# Nanobody mutations at a HAD family hydrolase interface

The target was a bacterial HAD family hydrolase: MYKLAIFDFDGTLVDSAPGIIDVMRQVVIEYDLHEDILTKWRDLVGVPLGKQMEIIFPNHSEEFWLEVADRYRAIYDGKTIEICPLFPDLISMLNSLRDAGIKISIASSKRRPLIEVVLDHHELSPYFEVVVGANDITHHKPHPESVHHTIKLLGVQHSDTVVIGDSIYDLEMARNAGVDAIGVTTGIHSKDILITADPLYIVDSLDDVARIILNGRSQKLA

The starting nanobody, numbered sequentially rather than by an antibody scheme, was: EVQLVESGGGLVQPGGSLTLSCAASGFTFDDSYMAWYRQAPGKKRELVAAILDNGAAAYMDSVKGRFTISRDNAKNSVYLQMNSLRAEDTAVYYCARRDGVRPGYISWGQGTLVTVSS

The predicted pose of the binder on its target:
Amino acid sequence: MYKLAIFDFDGTLVDSAPGIIDVMRQVVIEYDLHEDILTKWRDLVGVPLGKQMEIIFPNHSEEFWLEVADRYRAIYDGKTIEICPLFPDLISMLNSLRDAGIKISIASSKRRPLIEVVLDHHELSPYFEVVVGANDITHHKPHPESVHHTIKLLGVQHSDTVVIGDSIYDLEMARNAGVDAIGVTTGIHSKDILITADPLYIVDSLDDVARIILNGRSQKLA
Amino acid sequence: EVQLVESGGGLVQPGGSLTLSCAASGFTFDDSYMAWYRQAPGKKRELVAAILDNGAAAYMDSVKGRFTISRDNAKNSVYLQMNSLRAEDTAVYYCARRDGVRPGYISWGQGTLVTVSS
Repeated sequence: MYKLAIFDFDGTLVDSAPGIIDVMRQVVIEYDLHEDILTKWRDLVGVPLGKQMEIIFPNHSEEFWLEVADRYRAIYDGKTIEICPLFPDLISMLNSLRDAGIKISIASSKRRPLIEVVLDHHELSPYFEVVVGANDITHHKPHPESVHHTIKLLGVQHSDTVVIGDSIYDLEMARNAGVDAIGVTTGIHSKDILITADPLYIVDSLDDVARIILNGRSQKLA
Repeated sequence: EVQLVESGGGLVQPGGSLTLSCAASGFTFDDSYMAWYRQAPGKKRELVAAILDNGAAAYMDSVKGRFTISRDNAKNSVYLQMNSLRAEDTAVYYCARRDGVRPGYISWGQGTLVTVSS
């Protein structure tokens, strides 16, 4: 029986992947970068931006990494709310979990205040017990720190916790924490990529996430 | 004892400007996410602008380009520069502190009234 659901934000709770990719594309165009940079970069949604720069520009200076990251943020931060529209089934899923007494939390590579601005805009903050952003932890996905921190704060067990995310970084984080994982195909990684991280389930919608979490609760009791 | 004291409200004509200030005490200011909210008569309180510990800012759509949130960590203060004011900006403006990973933990100031009218 699950007592805690920990969600990624971008591509999982909010339909932000298209907008994130558009910002990446704008940066690629502005810096006259080879288009294979965009292909590599888009697969890193869910990894902190500084780490993304290291991965896609391994032969460039730290000064260049900081410059490109700053340009990305200058474009992105002005569009944060616009980039983060809700999935149509988000509110119904949140209500289903809350009504079943399941605690809801976020573990994201996005800075926490940007998440909170989106949640406040949509009046969703009351649904969430804990929001952990990139600025709240030392070791980022796929490291399990965010999961362990959330579990400790809420006083639940790892065996009662499930992680939901749209990237292999979320699913690997769950594995490294010793908790169950549900992949969603709503974000950046395809089902074929998500399978490589061996999640418990892969589903195509947040309503399906709710169904699995509530059924998994019944199965564990049996 | 978190204390947030707003000042700078008042009556201003449409198109005018006003600077709101918030003096903060009782917590580690440098690490805090700070925000301005407003509540117009008969409306829900709404987020106006937020500023992260590193100075990054976010704004509601209706105030983008007109309002600027800023912070001065040496003075433990947050500011809201309001330009091109409109009648619909009339509200009580509240300084708010949101800190830590628990979204329900918000400290509020007493509020300062901004009235935009001819």

All structures and binding outcomes here were computed by a prediction model, and none was measured in the lab.

## CDR3 and CDR2 along the target's helices

The first trial made R98W in CDR3, where the arginine lay against target E116 and formed a salt bridge with D120. The mutation was predicted to impair binding severely. The model found no reliable placement for this variant, plausibly because a bulky, neutral ring suited the acidic patch poorly.

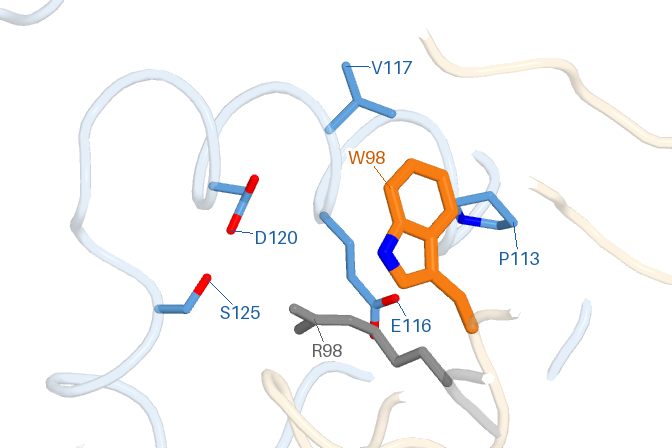
R98W near target E116 and D120, with the old side chain gray, the new one orange and target residues blue. Dashes in these pictures mark polar contacts in a single prediction; some don't hold up in repeat predictions, and the text doesn't count them.

A58N changed a CDR2 alanine that touched target V117. This was a better predicted binder and became the parent. The asparagine kept that contact, rested against target G78 and I81, and hydrogen-bonded to the backbone of D77, T80 and I81. Its amide probably helped by engaging main-chain groups that a methyl could not.

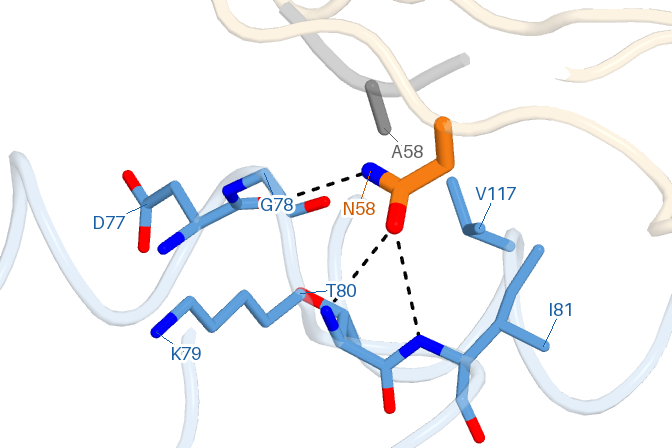
A58N with target D77, T80, I81 and V117.

L52W replaced a CDR2 leucine seated against target D77, P113 and L114. By the model, the variant was far less likely to bind. Tryptophan added target V117 and a hydrogen bond to D77's backbone, but binder D53 came near the like-charged D77, and binder Y33 and R98 lost hydrogen bonds. The large ring may have displaced its neighbors.

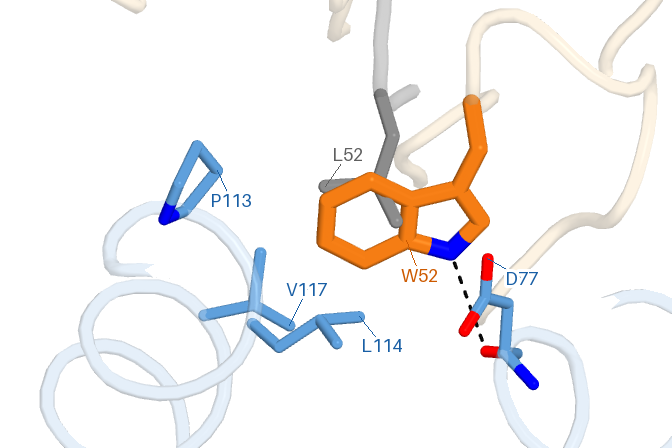
L52W with target D77, P113, L114 and V117.

In CDR3, G100S altered a glycine whose backbone hydrogen-bonded to target R112. It was predicted to be helpful and was carried forward. Serine only grazed R112, while binder D31 gained a hydrogen bond to target N135 and binder V101 lost contacts, including its backbone bond to target V131. These changes did not readily explain the gain.

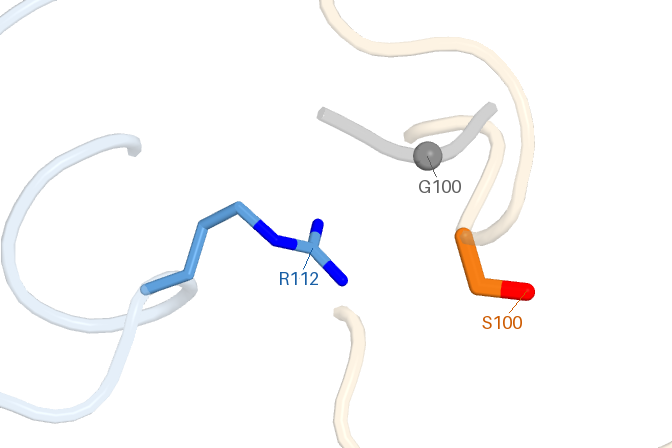
G100S beside target R112.

R98H replaced the arginine that now formed salt bridges with target E116 and D120 and a hydrogen bond with S125. The result was a much poorer predicted binder. Histidine managed only a hydrogen bond to D120, probably being too short and too seldom charged to substitute.

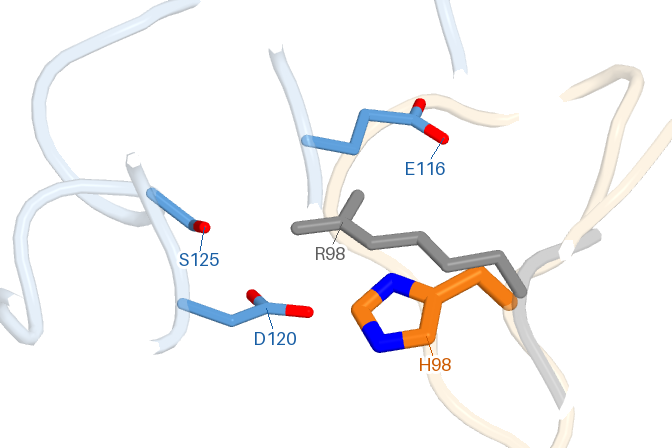
R98H with target E116, D120 and S125.

## The patch around target P113 and its acidic neighbors

L52V shortened the leucine lying on target D77, P113 and L114. It was predicted to impair binding. Valine kept P113 and L114 but lost D77, suggesting that it lacked the reach to span the patch.

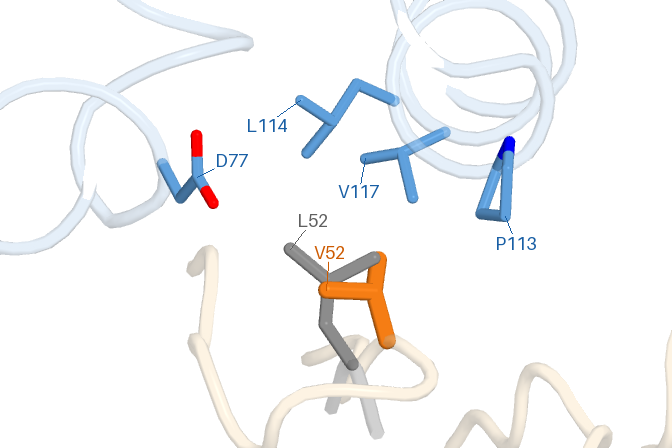
L52V with target D77, P113 and L114.

L52F put an aromatic ring in place of the same leucine and its contacts. This was predicted to improve binding greatly, and it joined A58N and G100S in the parent. Phenylalanine retained target D77, P113 and L114 and added V117, while framework Y37 gained a hydrogen bond to target D120. The flat, nonpolar ring likely covered this mostly hydrophobic surface better, without tryptophan's bulk.

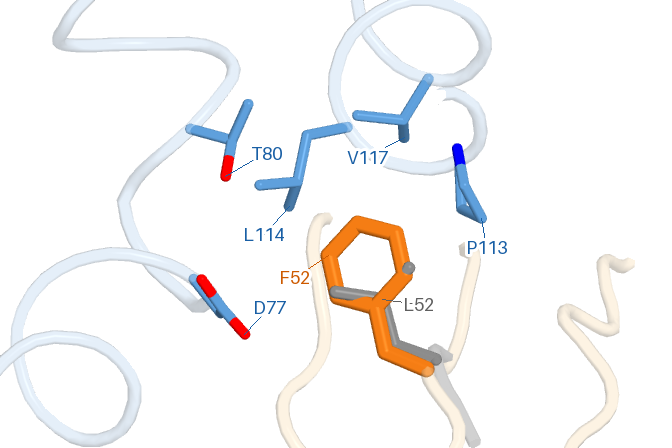
L52F with target D77, P113, L114 and V117.

R98V exchanged the arginine, still against target E116 and paired with D120, for a small hydrophobic residue. The model rated the variant far less likely to bind. It could not be placed with confidence, again consistent with these carboxylates needing a long, positive partner.

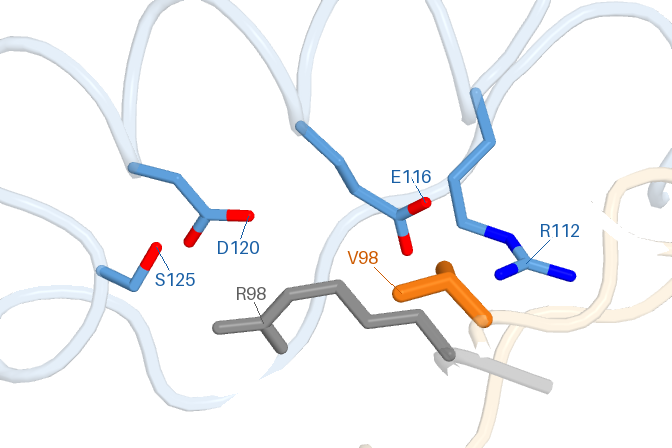
R98V laid onto the parent's pose, near target E116 and D120.

F52W enlarged the ring covering target D77, P113, L114 and V117. It was predicted to be very harmful. Tryptophan kept those partners and bonded to D77's backbone, but binder N58 traded its hydrogen bonds to target T80 and I81 for one to G78. As before, accommodating the indole seemed to disturb other interactions.

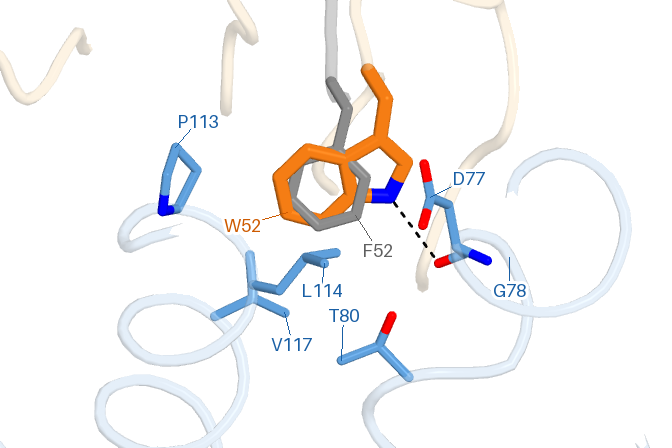
F52W with target D77, G78, T80, P113 and V117.

## CDR3 at the target's strand, CDR2 at its helices

V101R changed a CDR3 valine that nestled against target R112, V130, V131 and D136 and, in this parent, paired backbone to backbone with V131. The variant was a poorer predicted binder. Arginine made no persistent target contact, although salt bridges appeared elsewhere. A compact, beta-branched residue probably suited the strand better.

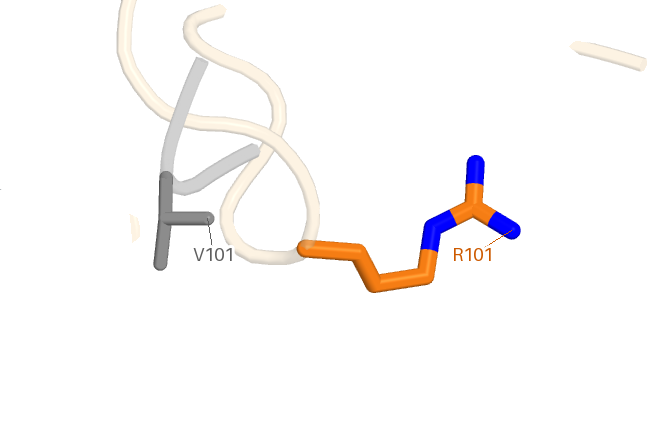
V101R, with the parent laid onto the new pose and no target residue close enough to draw.

F52K introduced a charge where phenylalanine met target D77, P113, L114 and V117. Binding was predicted to be badly impaired. No dependable pose emerged, so any attraction to D77 presumably failed to repay the lost nonpolar packing.

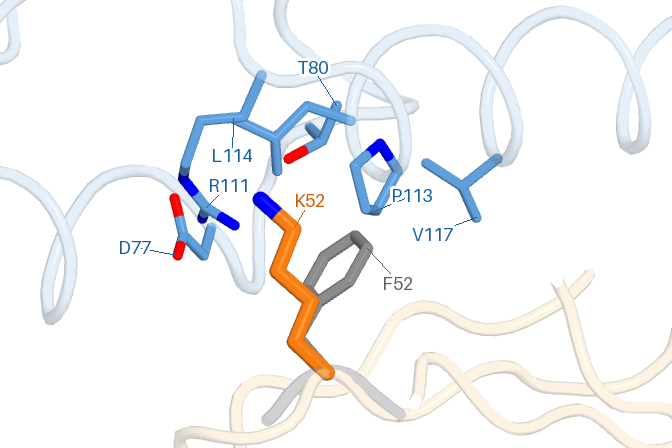
F52K laid onto the parent's pose, near target D77, P113, L114 and V117.

P103F replaced the CDR3 proline resting on target S125, F128, V130 and V131. This gave a far poorer predicted binder. Phenylalanine reached target E116 and L119 and made a backbone hydrogen bond with E129, but both it and binder V101 were off target V130, and binder S100 lost its bond to target R112. Proline's rigidity may have held the loop in shape.

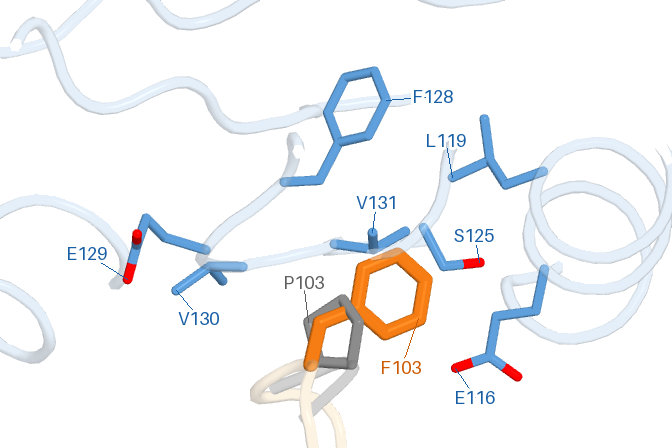
P103F with target E116, L119, F128, E129 and V131.

F52N swapped the ring on target D77, P113, L114 and V117 for a small amide. By the model, binding became much less likely. Asparagine merely brushed D77, and leaving the hydrophobic residues uncovered was the probable cost.

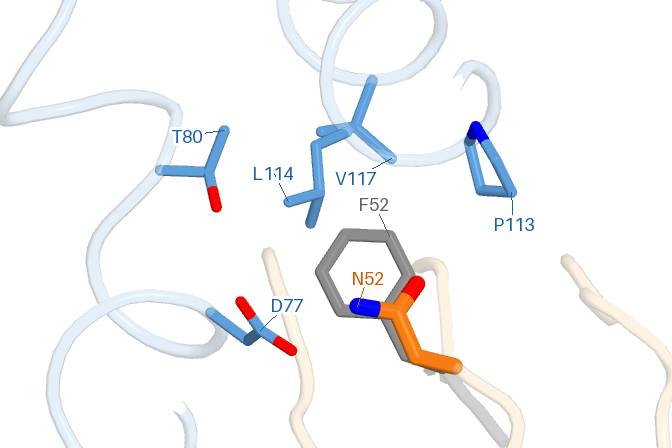
F52N with target D77, P113, L114 and V117.

## CDR3 and CDR1 beside target R112 and P113

S100W enlarged the serine, whose backbone hydrogen-bonded to target R112 in this parent. The mutation was predicted to be strongly harmful. That bond survived, but the indole gained no contact, and binder V101 lost its pairing with target V131. G100S had also lost that pairing, so the contacts left the outcome unexplained, though bulk may have mattered.

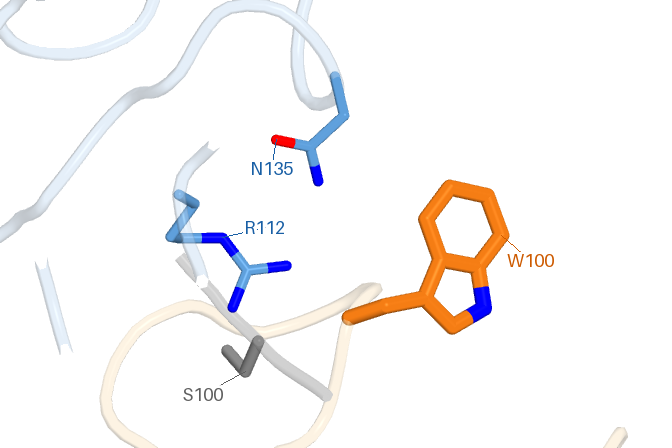
S100W, with the parent laid onto the new pose, near target R112 and N135.

Y33L changed a CDR1 tyrosine that leaned on target P113 and V117. It was predicted to impair binding sharply. Leucine touched the same residues, but contacts shifted elsewhere, with binder L47 leaving target H121 and binder N58 leaving target G78 and V117. The branched side chain may have altered how the nanobody sat.

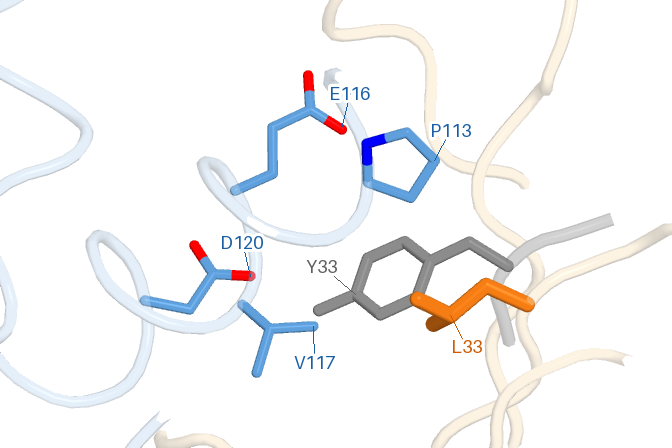
Y33L with target P113 and V117.

Y33N put a small polar residue in place of that tyrosine on target P113 and V117. It was predicted to be roughly neutral, and the parent was kept. Asparagine touched only P113, suggesting that the ring was dispensable and that leucine's penalty had another cause.

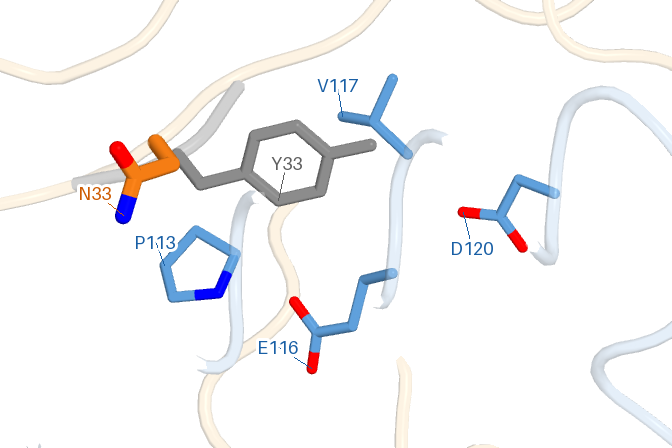
Y33N with target P113 and V117.

## What the target wants from a binder

The best predicted binder in the series was A58N+G100S+L52F, which ranked far above the start: EVQLVESGGGLVQPGGSLTLSCAASGFTFDDSYMAWYRQAPGKKRELVAAIFDNGAANYMDSVKGRFTISRDNAKNSVYLQMNSLRAEDTAVYYCARRDSVRPGYISWGQGTLVTVSS

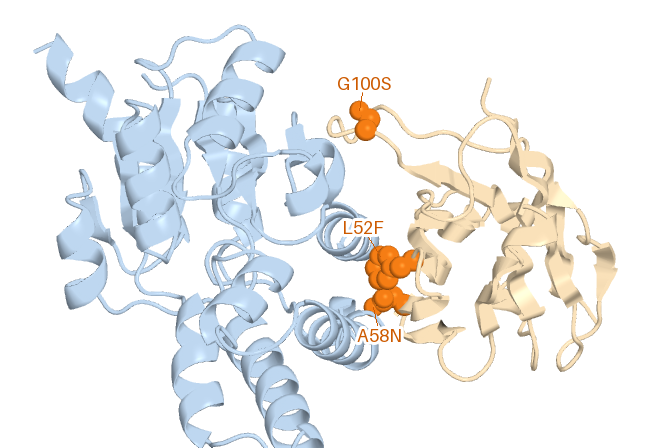
The whole complex, with the target pale blue, the nanobody pale orange and the A58N+G100S+L52F side chains as orange spheres.

In CDR2, the predictions favored phenylalanine at binder position 52, spanning target D77, P113, L114 and V117, and asparagine at 58 to bond with the target's backbone. In CDR3, they favored arginine at 98 facing target E116 and D120, a small serine at 100, and valine at 101 with proline at 103 along the target's V130–V131 strand. Binder position 33 accepted tyrosine or asparagine, but not leucine.

The predictions argued against tryptophan at binder positions 52, 98 and 100, short or charged residues at 52, losing the charge at 98, and larger side chains at 101 or 103. Extra local contacts did not ensure a better predicted binder when the rest of the interface shifted around them.